Nanobody mutations against a DUF458 domain-containing protein

The target, a DUF458 domain-containing protein from unclassified Caudoviricetes: MLRTAVLEEVRAYLGTVSEESRVYIGCDSSRHKDRDGNWMANYTTAIVVHNIDENGLGHGCRVFCDTHKLQDYDQRHDRPAMRMMQEAYHAVEAYQQLEDELIMREVEVHLDVNADPKHGSNCAMSMTMGYVRGVTGRDVMIKPDAFAASYAADHAVRGKFRVLQ

The starting nanobody, numbered sequentially like the target: DVQLVESGGGLVQPGGSLRLSCAASGDISSFGFIGWYRQAPGKQRELVATIFSNGYTAYADSVKGRFTISRDNAKNTVYLQMNSLRPEDTAVYYCNAVVTIGDKISGPYWGQGTLVTVSS

Predicted structure:
Amino acid sequence: MLRTAVLEEVRAYLGTVSEESRVYIGCDSSRHKDRDGNWMANYTTAIVVHNIDENGLGHGCRVFCDTHKLQDYDQRHDRPAMRMMQEAYHAVEAYQQLEDELIMREVEVHLDVNADPKHGSNCAMSMTMGYVRGVTGRDVMIKPDAFAASYAADHAVRGKFRVLQ
Amino acid sequence: DVQLVESGGGLVQPGGSLRLSCAASGDISSFGFIGWYRQAPGKQRELVATIFSNGYTAYADSVKGRFTISRDNAKNTVYLQMNSLRPEDTAVYYCNAVVTIGDKISGPYWGQGTLVTVSS
């Protein structure tokens, strides 16, 4: 769930742009050790608004980010699946918080998931895509086309405008 | 602090059924998702089934059509109905949850696990 301050900033900005503007929602995670040696995962949700005016002319993008930190248990050998589920949950929650503002707009949900290694089943990938699509009814993108999730992983673009076209 | 307690494991013959329960100390309507994982001896823990706060369910390919995840919010309990059990389903089964209250997220929380043994 987006923190109230971030949510209010996104709502305010969406109120200043046309309904032709497109919205991209993604979440990605990164791991680090805390000062006690415990693995932690930072989950960063990104909202990318591509400002498109009533004539279809693009005016760049604005990126909003919010980060939550959760413990990442070291005993879990399947921790990519756990993080993928958590990323999908964060993205859907952000969508639901903004649903009133998004109802008339094109929205894509971006998941920062790679295809499983070539050893076959990727139940977490299948589960997360189904969850996002089933709850939001929106298009779902994965790597390599999931740029909103990549922006979440790369904090260097946070708070910067980027022209997509 | 959320506590999760699994129960319902045991010894069962191939083709049999078991129902696992994950009882929560908190209101499960505040959980983002609740999942069942399993770990066989010498193997990595793997995701088996998930139920999300909106009721959406998802399953690993290895258990589709045989396992059903469900919840009872009044009892703060999530269930895993396991049918047509196979020896390869032998594992310790864990439930896991993430809790969202307002704009705060806590977890993941893990139960201590329940052993399922499928053997003739």

All structures and effects described here come from computer prediction, not measurement.

The binder's Y59 (CDR2) grazes target M127, and its D103 (CDR3) grazes target M1, R3, T4 and H68. Are Y59F and D103S predicted to weaken the interaction?

Prediction: Yes, it weakens, and the variant has no reliable pose. A hydroxyl and a negative charge are lost, but such light contacts do not explain the drop. The starting design remains the baseline.

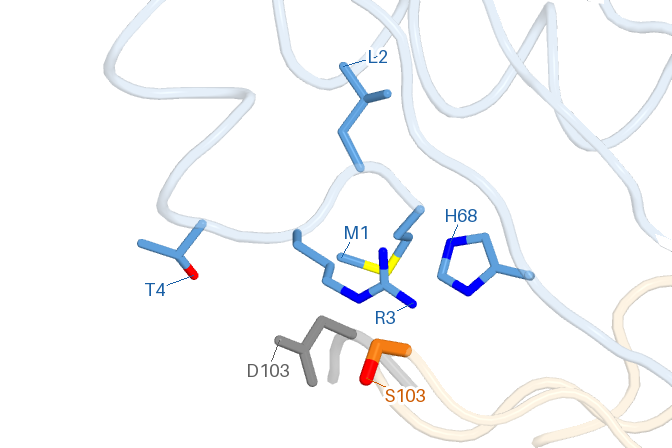
D103S beside target M1, R3, T4 and H68, with the old side chain gray, the new one orange and target residues blue. These views use one predicted model apiece and draw its polar contacts as dashes; some don't hold up in repeat predictions, and the text doesn't count them.

Binder F33 (CDR1) rests on target helix residues M85, Q86 and Y89, while S53 (CDR2) brushes target Y89. Do F33K and S53I leave the predicted affinity intact?

Prediction: No, affinity drops sharply, with no dependable pose. Replacing an aromatic ring with a charge on this largely nonpolar surface is a likely cause, though S53I may contribute.

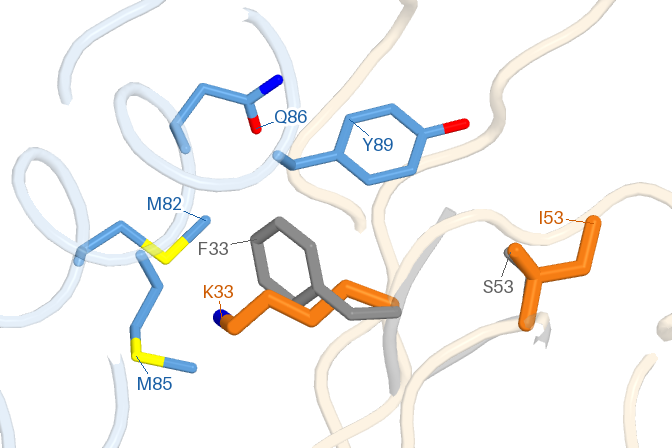
F33K and S53I, overlaid on the baseline pose near target M85, Q86 and Y89.

Binder F52 (CDR2) lies against target M85 and Y131. G32 (CDR1) and G102 (CDR3) skim target Y89 and M1, respectively. Identify the predicted impact of G32T, F52L and G102W on binding strength.

Prediction: Binding strength decreases, and the pose is uncertain. Leucine may bridge the two target helices less well than phenylalanine, or the loops may miss their flexible glycines.

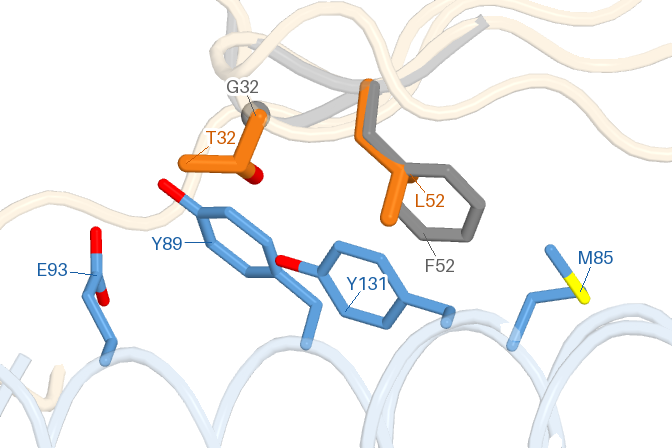
F52L and G32T, overlaid on the baseline pose near target M85, Y89 and Y131.

Binder G32 skims target Y89, F33 rests on target M85, Q86 and Y89, and A58 (CDR2) contacts target M127. Are G32Q, F33W and A58V expected to weaken the interaction?

Prediction: No, it tightens, and this variant becomes the baseline. Q32 lies against target Y89, W33 reaches target M82, and both hydrogen-bond to target Q86. V58 adds target Y131, and binder Y56 gains target G134. The larger side chains probably fill space while supplying polar partners for Q86, though their shares cannot be separated.

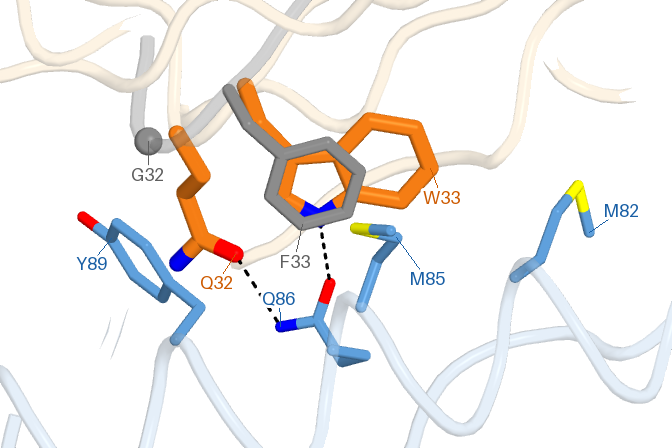
F33W and G32Q beside target M82, M85, Q86 and Y89.

Three binder residues make only glancing contacts: N54 (CDR2) with target Q96, Y131 and V135, N96 (CDR3) with target M82, and G107 (CDR3) with target L70 and Q71. Do N54W, N96R and G107N preserve the predicted affinity?

Prediction: No, affinity falls steeply, and no convincing pose emerges. Added bulk may crowd the interface, and arginine puts a charge beside a nonpolar methionine.

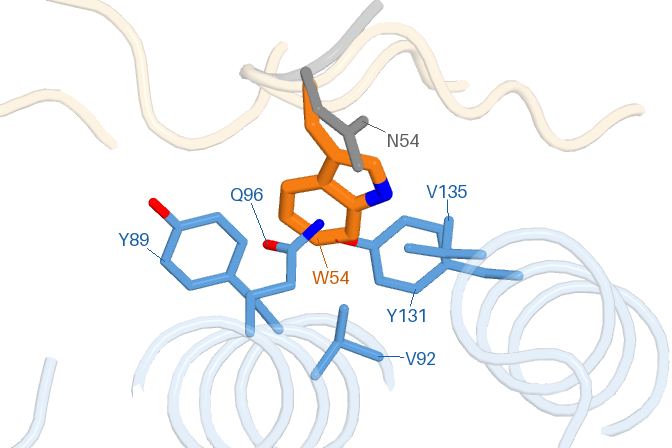
N54W, overlaid on the baseline pose near target Q96, Y131 and V135.

In the binder's CDR2, T50 brushes target M85 and M127, and V58 contacts target M127 and Y131. Y56 hydrogen-bonds to the target G130 backbone and covers target Y131, G134 and V135. How do T50S, Y56M and V58G affect predicted binding strength?

Prediction: Binding strength decreases greatly, leaving the pose unresolved. Together, the mutations remove a ring, its hydroxyl and nonpolar bulk, which probably uncovers the helix carrying Y131.

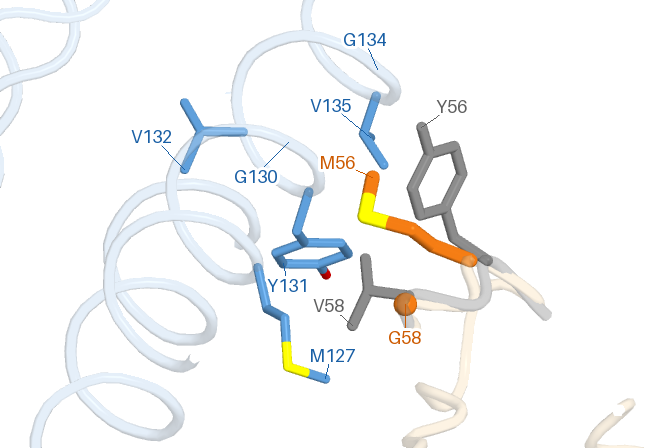
Y56M and V58G, overlaid on the baseline pose near target M127, G130, Y131 and G134.

In CDR3, binder N96 grazes target M82, and P108 sits against target Y73 and M82. Are N96Y and P108L predicted to weaken the interaction?

Prediction: No, it tightens, and both mutations join the baseline. Y96 and the binder's framework Y37 now press on target M82, while L108 keeps proline's partners. Binder W33 trades its hydrogen bond to target Q86 for packing, and I105 loses target H68. Better burial of the methionine plausibly outweighs these losses.

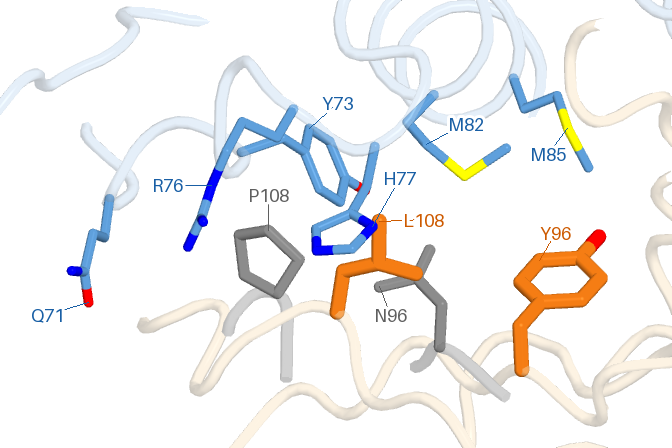
P108L and N96Y beside target Y73 and M82.

Binder V98 (CDR3) leans on target Y73, while D103 has no consistent partner. Do V98L and D103T leave the expected affinity intact?

Prediction: No, affinity drops sharply. T103 reaches target M1, but L98 holds no stable contact, binder W33 stops packing against target Q86, and Y37 loses target M82. The longer leucine may fit poorly and unsettle its neighbors.

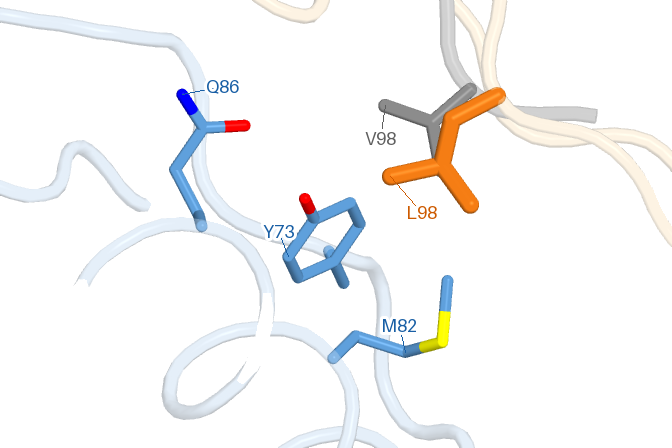
V98L beside target Y73, M82 and Q86.

Binder T50 contacts target M85, Y96 contacts target M82, and I105 (CDR3) skims target L70 and Q71. Identify the predicted impact of T50R, Y96F and I105R.

Prediction: Binding strength decreases greatly, with no trustworthy pose. Two long, charged side chains beside methionine and leucine are plausible causes. The cost of losing the Y96 hydroxyl cannot be separated from theirs.

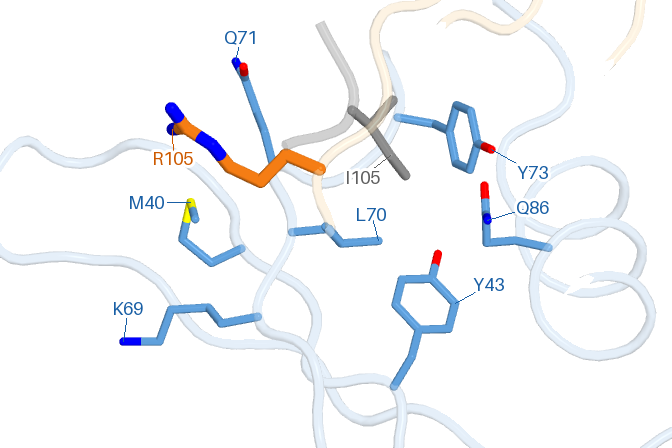
I105R, overlaid on the baseline pose near target K69, L70 and Q71.

Binder W33 covers target M85, Q86 and Y89, and T50 also touches target M85. Are W33T and T50I expected to weaken the interaction?

Prediction: Yes, severely, and the pose is uncertain. Threonine is probably too small to replace the ring, echoing the loss with F33K, although isoleucine may also crowd position 50.

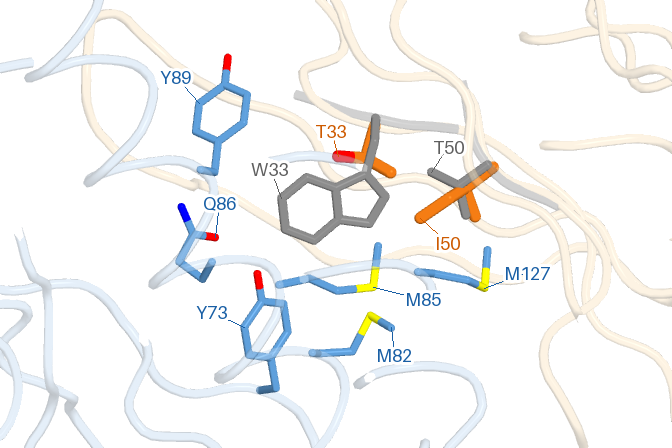
W33T and T50I, overlaid on the baseline pose near target M85, Q86 and Y89.

Binder D103 lacks a lasting contact, and K104 (CDR3) brushes target L70. Does the predicted affinity hold with D103Q and K104R?

Prediction: No, it falls steeply, and the binder adopts another pose. Q103 touches target M1, and its backbone hydrogen-bonds to target Q86. R104 bonds to the target Q71 backbone and lies against target Y73. These new contacts apparently do not make up for the altered fit.

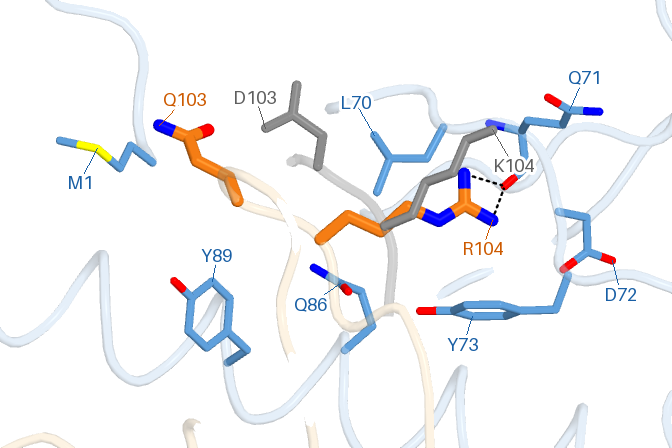
K104R and D103Q near target M1, Q71, Y73 and Q86, with the old binder overlaid on the new pose.

Binder Y56 bonds to the target G130 backbone and covers target Y131, G134 and V135, while Y59 grazes target M127. What do Y56W and Y59L do to predicted binding strength?

Prediction: Binding strength decreases greatly, and the pose changes. W56 retains only target G134, and L59 has no regular partner. Tryptophan is bulkier and lacks the hydroxyl, so it may not reproduce tyrosine's fit against the helix.

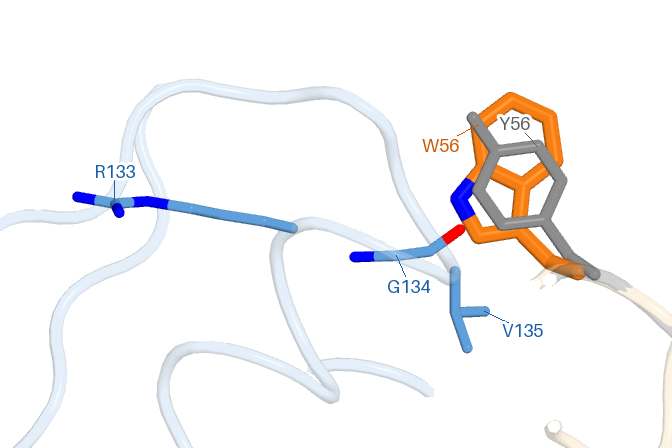
Y56W near target G134 and V135, with the old binder overlaid on the new pose.

Binder Y56 spans the target helix from G130 to V135, and Y96 presses on target M82. Are Y56H and Y96N predicted to weaken the interaction?

Prediction: Yes, substantially, and no reliable pose remains. Both replacements are smaller and more polar, so they probably cover these surfaces less well. Y96N also reverses part of an earlier gain.

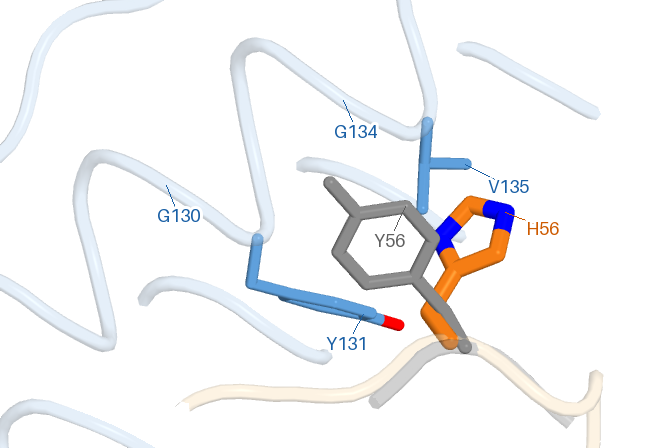
Y56H, overlaid on the baseline pose near target G130, Y131, G134 and V135.

Binder F52 nestles among target M85, Y89 and Y131, and S53 hydrogen-bonds to target Y89. Do F52K and S53L leave the predicted affinity intact?

Prediction: No, affinity drops sharply, without a dependable pose. Lysine brings a charge into a hydrophobic cluster, and leucine's side chain cannot hydrogen-bond. Either could be responsible.

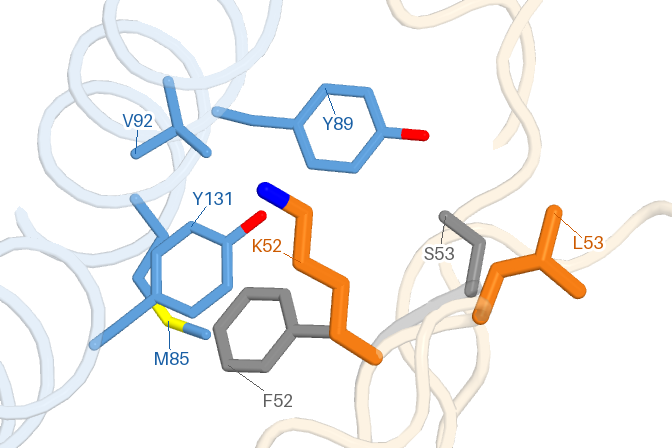
F52K and S53L, overlaid on the baseline pose near target M85, Y89 and Y131.

Binder Q32 bonds to target Q86 and rests on target Y89, F52 contacts target M85, Y89 and Y131, and V98 leans on target Y73. Identify the predicted impact of Q32N, F52L and V98T.

Prediction: Binding strength decreases greatly, and the pose is unresolved. Asparagine may be too short to reach Q86, and F52L again removes a ring between the helices. No single mutation can be blamed.

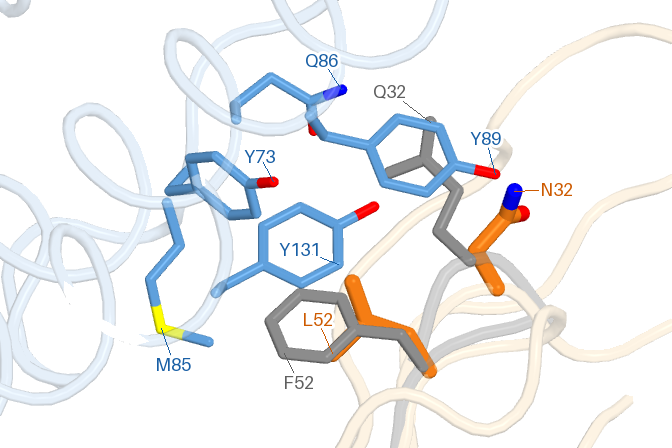
F52L and Q32N, overlaid on the baseline pose near target M85, Q86, Y89 and Y131.

Binder V98 leans on target Y73, and K104 brushes target L70. Are V98T and K104G expected to weaken the interaction?

Prediction: No, it tightens, giving a new baseline. T98 touches and hydrogen-bonds to target Q86, and G104 forms a backbone-to-backbone hydrogen bond with target K69. Binder W33 regains target M82 and swaps its packing on target Q86 for a hydrogen bond. Framework R45 gains a salt bridge to target D74. Threonine adds a hydroxyl at valine's size, and glycine may let CDR3 settle against the target strand. V98T also appeared in the preceding variant, so its companions evidently matter.

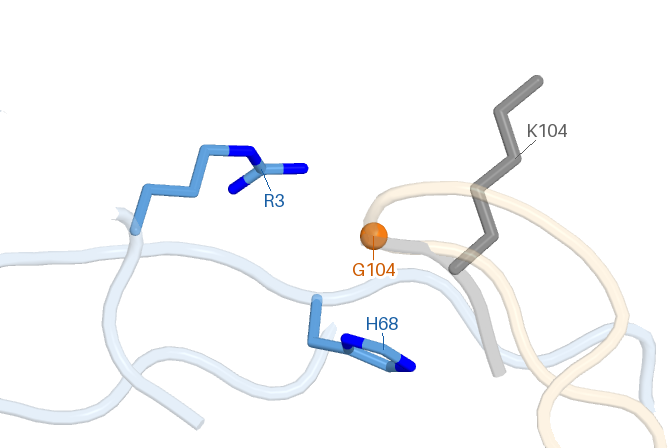
K104G near target R3 and H68, with the old binder overlaid on the new pose.

Binder Y56 covers target Y131, G134 and V135, V58 contacts target M127 and Y131, and T98 bonds to target Q86. Do Y56W, V58W and T98L preserve the predicted affinity?

Prediction: No, affinity falls steeply, with no convincing pose. Two tryptophans may overcrowd one helix, and leucine offers Q86 no hydrogen bond.

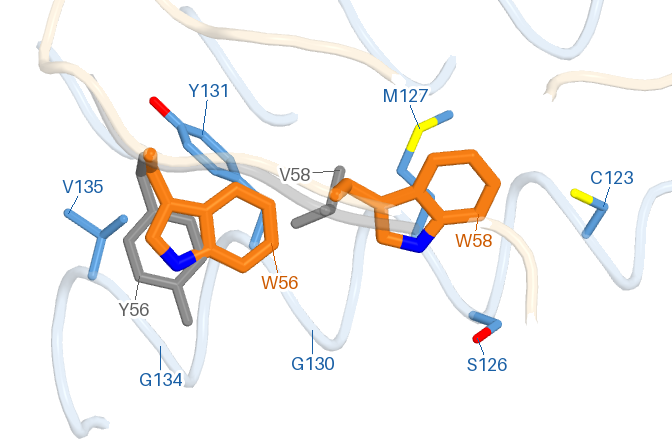
Y56W and V58W beside target M127, G130, Y131 and G134.

Binder Y59 grazes target M127, and T98 touches and bonds to target Q86. How do Y59L and T98H affect predicted binding strength?

Prediction: Binding strength decreases greatly. L59 still grazes target M127, while H98 bonds to target Y73 and Q86 and rests on Y73. Binder R45 loses its salt bridge to target D74, though it also escapes the like charge of target R76, and N54 loses a hydrogen bond to target Y131. The larger histidine may displace the binder, but Y59L could contribute.

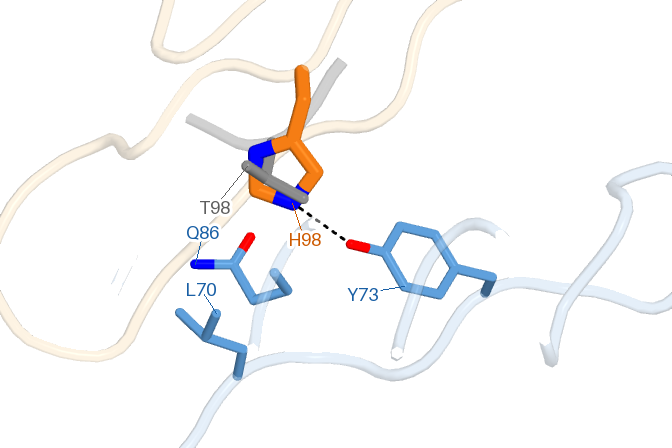
T98H beside target L70, Y73 and Q86.

The best design carries G32Q, F33W, A58V, N96Y, V98T, K104G and P108L. It has a confidently modelled interface and is predicted to bind far better than the start: DVQLVESGGGLVQPGGSLRLSCAASGDISSFQWIGWYRQAPGKQRELVATIFSNGYTVYADSVKGRFTISRDNAKNTVYLQMNSLRPEDTAVYYCYATVTIGDGISGLYWGQGTLVTVSS

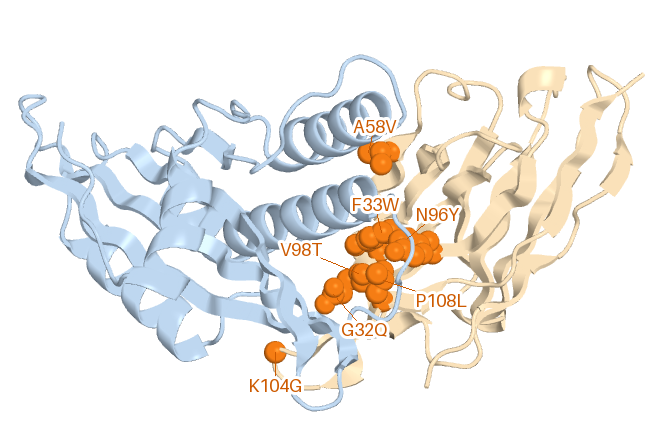
The final complex, with the target pale blue, the binder pale orange and side chains that differ from the start as orange spheres.

The predictions favor aromatic cover for the target's two helices: binder W33, Y37 and Y96 around target M82, W33 and F52 over target M85 and Y89, and F52 and Y56 against target Y131. Binder L47, T50 and V58 complete the packing around target M85 and M127.

They also favor specific polar partners: binder Q32, W33 and T98 for target Q86, N54 for target Y131, and R45 for target D74 and D78. In CDR3, binder G104, S106 and L108 pair through their backbones with the target strand at K69 and Q71.

Although mutations were only tried in combination, the predictions argue against positive charges beside the methionines, losing the rings at binder positions 33, 52 and 96, replacing Y56, or enlarging position 98 beyond valine or threonine.